# Side-chain replacements in a minibinder against the W2 domain of mouse eIF5

Target, the W2 domain of mouse eukaryotic translation initiation factor 5: ERTVEERVNILFDFVKKKKEEGIIDSSDKEIVAEAERLDVKAMGPLVLTEVLFDEKIREQIKKYRRHFLRFCHNNKKAQRYLLHGLECVVAMHQAQLISKIPHILKEMYDADLLEEEVIISWSEKASKKYVSKELAKEIRVKAEPFIKWLKEAEEESSGG

Starting binder, 63 residues: MTKKEYLEELIEQLEEIKEEAEAAGDTELAEKAAKLIKALEAGEYIRPVILLNEYLGISLDDD

The target site offered nonpolar surface around Phe12 and Leu46 and around Cys88 and Met92, charged residues including Glu5, Asp13, Lys16 and Glu50, and a loop bearing Lys129 and Tyr130. The starting binder met it mainly with helix 1, helix 3 and its C-terminal tail. All structures here, and all verdicts on whether binding rose, fell or held, came from computation rather than measurement. Each candidate was built on the best design so far, called the incumbent.

## Helix 3 beside the target's Tyr130

The first candidate combined K4E and V49I. Binder Lys4 had no persistent target contact, while Val49 rested against target Tyr130. The pair scored above the starting design and became the incumbent. Glu4 also stayed clear of the target, Ile49 kept the contact, and binder Tyr6 moved its hydrogen bond from the backbone of target Ser132 to that of Tyr130. Isoleucine's extra carbon may have covered the aromatic ring better, although neither replacement was tested alone.

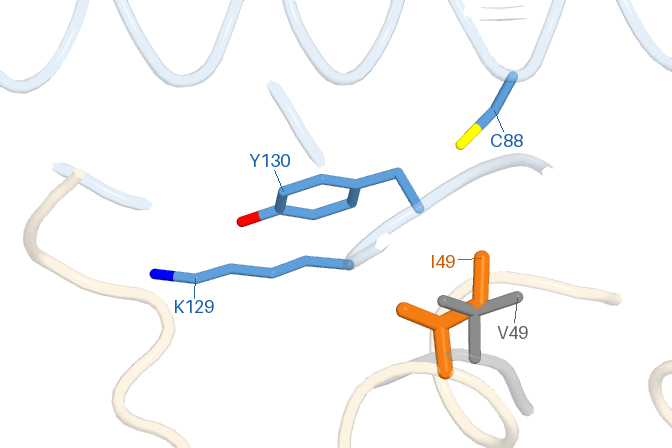
V49I beside target Cys88, Lys129 and Tyr130, with the old side chain gray, the new one orange and target residues blue. These views use one predicted model apiece and draw its polar contacts as dashes; some don't hold up in repeat predictions, and the text doesn't count them.

Next came L10I, I49V and I50L. Binder Leu10 lay off the interface, Ile49 touched target Tyr130, and Ile50 sat against target Glu5, Val8 and Met43. This candidate was predicted to bind worse and was dropped. The binder shifted, with Val49 still on Tyr130 but Leu50 only grazing Glu5, Val8 and Tyr130. Leucine branches farther from the backbone than isoleucine and may have fitted less snugly, though the other replacements could have contributed.

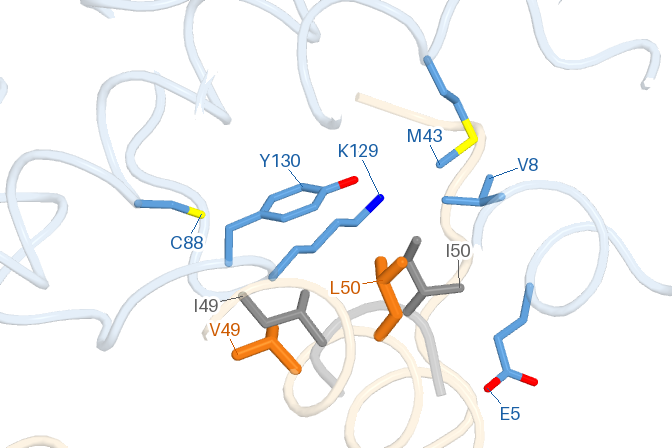
I50L and I49V among target Glu5, Val8, Met43 and Tyr130.

## Helix 1 and the contacts at Met92 and Glu5

I17V shortened a helix 1 side chain that had no regular partner on the target. The result was a slight predicted gain, and Val17 was kept. It made no lasting target contact either, but binder Lys32 traded its contact with target Glu5 for a salt bridge to Glu6. A small adjustment within the binder's fold was one possible cause.

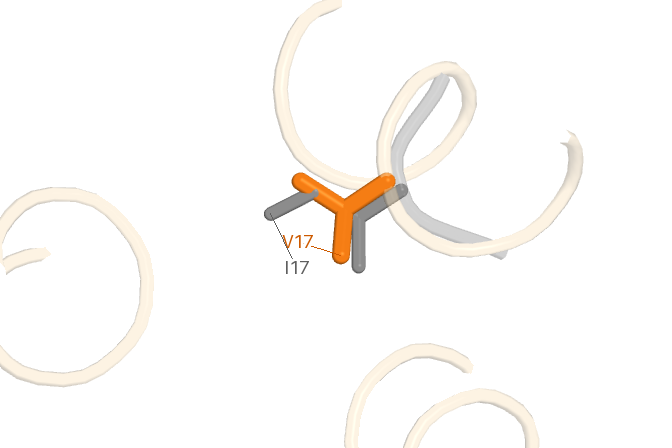
I17V, with no target residue near enough to draw.

L7F was then paired with I49V. Binder Leu7 had leaned on target Met92, and Ile49 on target Tyr130. The candidate scored far below the incumbent and was discarded. Both new side chains kept those partners, while binder Asp61 lost its salt bridge to target Arg80. A rigid phenyl ring may have been too bulky beside Met92, valine may have covered Tyr130 less well, or both.

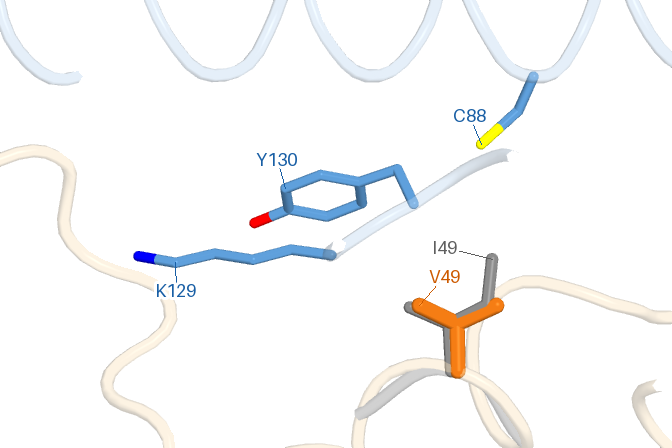
I49V near target Cys88, Lys129 and Tyr130.

Another candidate carried A39E and L51V. Binder Ala39, in helix 2, had no steady partner on the target, and Leu51 touched target Glu5. A predicted loss followed, leaving the incumbent in place. Val51 still reached Glu5, but the salt bridge from binder Lys32 to target Glu6 disappeared. This comparison alone could not separate the added charge from the shortened side chain.

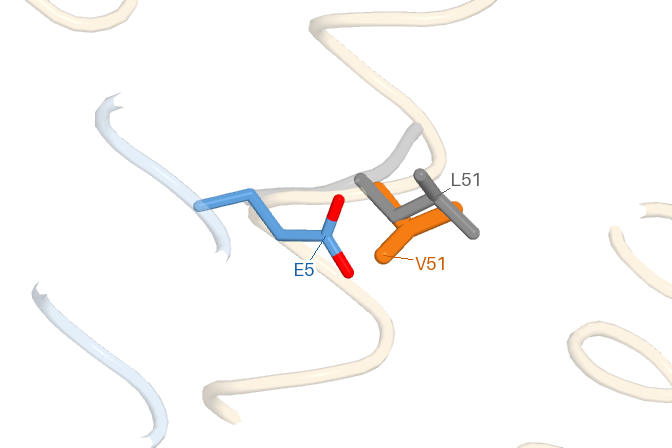
L51V next to target Glu5.

L51V was also tried with L7I, changing the binder leucines that touched target Glu5 and Met92, respectively. Predicted binding stayed about the same, and the pair was not adopted. Both contacts survived. The Lys32 salt bridge vanished again, so its absence was a poor explanation for the previous loss, and suspicion fell on A39E.

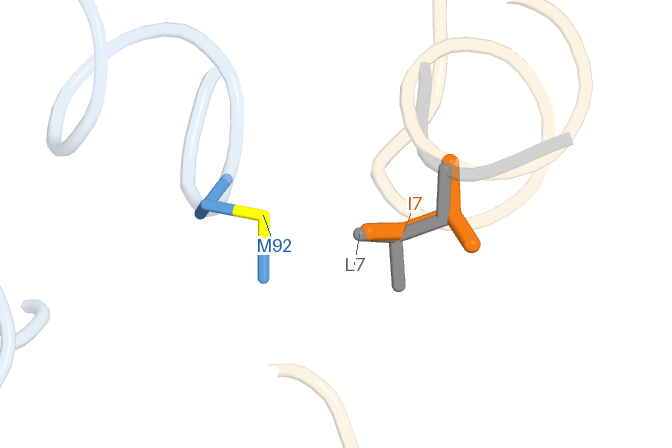
L7I next to target Met92.

L7I on its own altered just the binder leucine lying against target Met92. It scored roughly level with the incumbent, which was retained. Ile7 held the same contact, suggesting that the flexible methionine accommodated either aliphatic isomer. By comparison, L51V also appeared to have made little difference.

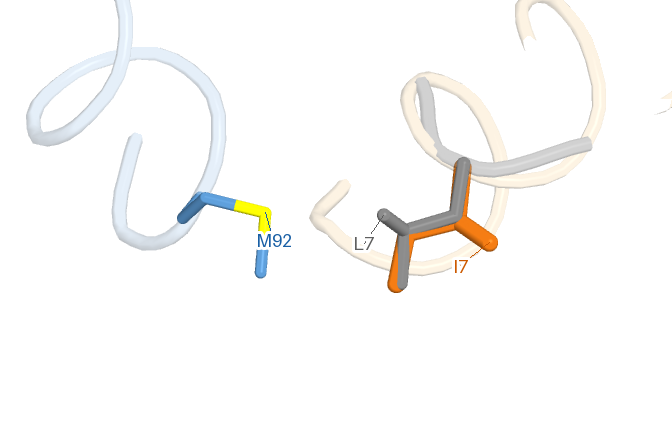
The single replacement L7I with target Met92.

The following candidate joined L7I to K38E and L40A. Binder Leu7 touched target Met92, whereas Lys38 and Leu40, in helix 2, lay outside the interface. This combination was predicted to bind better, and all three replacements were carried forward. Ile7 remained on Met92, and neither Glu38 nor Ala40 engaged the target. Since L7I alone had been neutral, the helix 2 changes probably mattered, perhaps through overall charge or internal packing. The target contacts did not explain the gain.

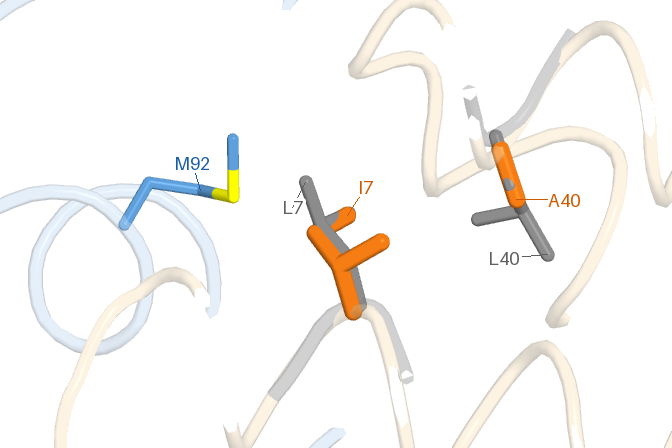
L7I and L40A, with target Met92.

## The Glu5 and Val8 patch and the fold behind the interface

L10I, E19A and I50V were introduced together. Of the old binder residues, only Ile50 consistently met the target, at Glu5 and Val8. The outcome was probably a predicted loss, and the incumbent stood. Val50 touched Glu5 but no longer Val8, and binder Glu44 lost its salt bridge to target Lys16. Either missing contact might have mattered, but no single replacement could be blamed.

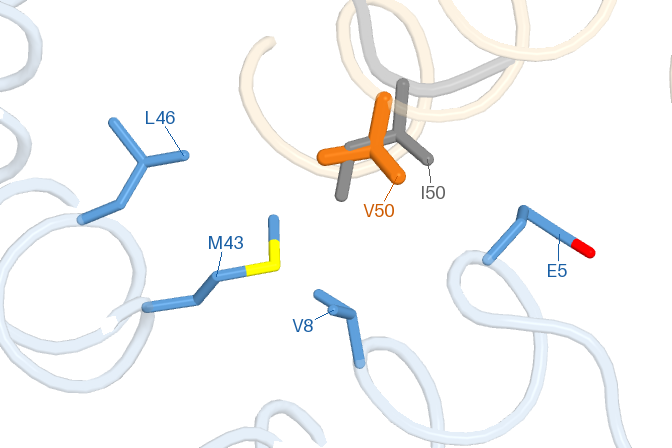
I50V with target Glu5, Val8, Met43 and Leu46.

The set L10I, L29K and K35E changed three binder residues without lasting target contacts. It brought a large predicted loss and was set aside. The new side chains also stayed off the target, yet binder Glu44 lost its bridge to Lys16, and the backbone of binder Tyr45 lost its hydrogen bond to target Glu50. If Leu29 helped hold the helices together, a charged lysine there could have disturbed the fold supporting those contacts.

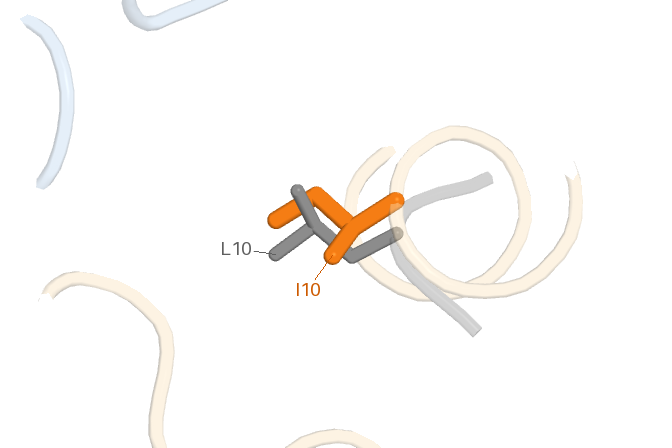
L10I, with no target residue within drawing distance.

E19A, Y55L and L56K likewise involved binder residues with no regular target partner, the latter two in helix 3. This candidate was predicted to bind far worse and was not kept. None of the new residues engaged the target. Binder Leu60 picked up contacts, but the same Glu44 and Tyr45 bonds were lost, and binder Arg47 came away from target Phe12. Removing an aromatic ring and replacing a leucine with a charge may have changed how helix 3 sat against the rest of the binder.

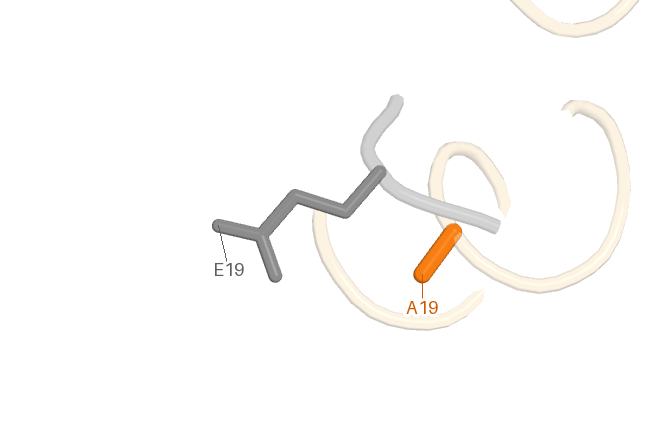
E19A, with no target residue close enough to show.

## Helix 3 across the Phe12 and Glu50 surface

I46L, R47N and N53D changed the binding face directly. Binder Ile46 had rested on target Leu46 and Glu50, with a backbone hydrogen bond to the latter. Binder Arg47 had lain along target Asn9 and Phe12 and paired with Asp13, while binder Asn53 hydrogen-bonded to the backbone of target Lys129. The candidate scored far below the incumbent and was dropped. No reliable bound arrangement emerged, so new contacts could not be read. Plausibly, asparagine lacked arginine's reach and charge, aspartate could not donate asparagine's hydrogen bond, and leucine fitted differently, but their shares were unknown.

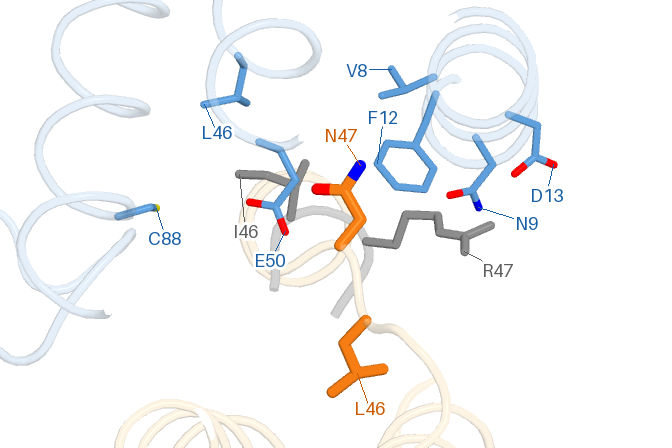
R47N and I46L with target Asn9, Phe12, Asp13, Leu46 and Glu50.

L10I and I50V were then tested as a pair. Binder Leu10 lay off the interface, and Ile50 touched target Glu5 and Val8. The prediction was essentially unchanged, and the incumbent stayed. Val50 again reached only Glu5, so losing Val8 apparently cost little. Valine shares isoleucine's branching next to the backbone, which may have suited this spot. The result also pointed toward E19A in the earlier probable loss, and toward L29K or K35E in the large loss they had shared with L10I.

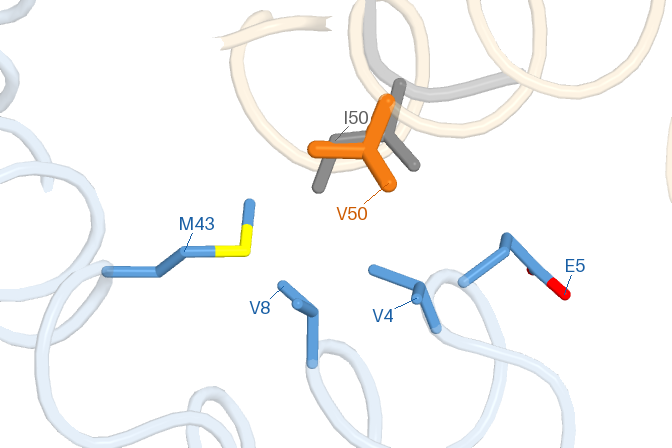
I50V beside target Val4, Glu5, Val8 and Met43.

Y45K replaced a binder tyrosine that lay against target Glu50, Cys88 and Met92 and hydrogen-bonded to Glu50 through its backbone. This single replacement caused a large predicted loss and was rejected. The binder could no longer be placed on the target with confidence. Although lysine could in principle pair with Glu50, it probably could not substitute for a broad ring covering the cysteine and methionine.

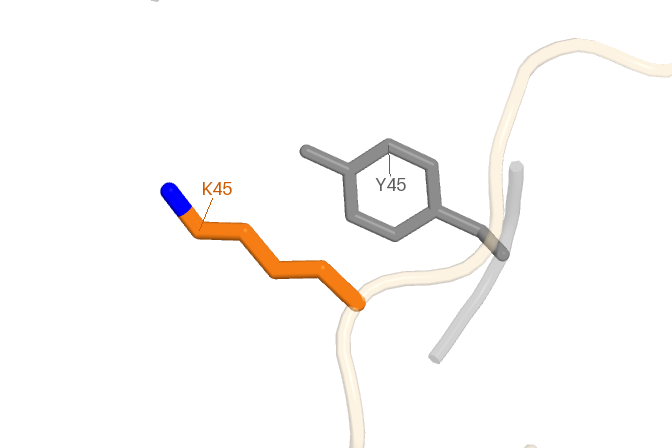
Y45K, with the old binder overlaid on the new pose and no target residue near enough to draw.

## The interface as a whole

The best design came from the eighth candidate: MTKEEYIEELIEQLEEVKEEAEAAGDTELAEKAAKLIEAAEAGEYIRPIILLNEYLGISLDDD

It carried K4E, L7I, I17V, K38E, L40A and V49I, had a confidently modelled interface, and was predicted to bind far better than the starting binder.

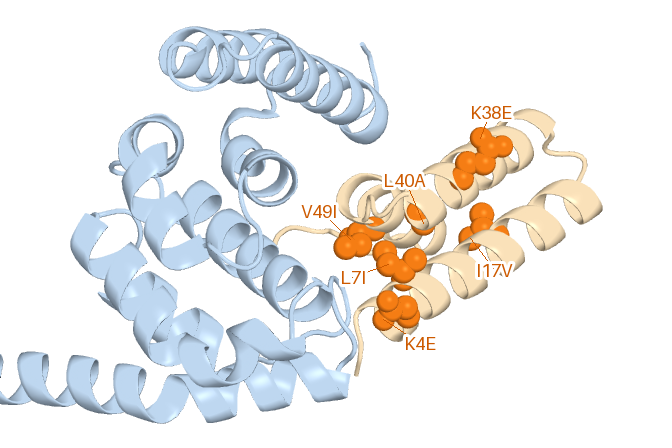
The final complex, with the target pale blue, the binder pale orange and side chains that differ from the start as orange spheres.

The predictions favored an interface carried by helix 3. Binder Tyr45 supplied a ring over target Cys88 and Met92, and was the position with the clearest individual evidence. Also favored, though tested only as a group, were aliphatic Ile46 against target Leu46, long, positive Arg47 across target Phe12 and Asp13, and Asn53 bonding to the target's Lys129 backbone. Isoleucine appeared preferable at binder position 49, isoleucine or valine served at 50, and leucine or isoleucine served at 7. Binder Tyr6 and the acidic tail, which paired with target Lys77 and Arg80, extended the interface but were never varied.

The predictions argued against lysine at binder position 45 and, less directly, against phenylalanine at 7, leucine at 50, glutamate at 39 and perhaps alanine at 19. They also disfavored combinations that put lysine in place of binder Leu29 or Leu56, suggesting that nonpolar residues behind the binding face were worth handling as carefully as those on it.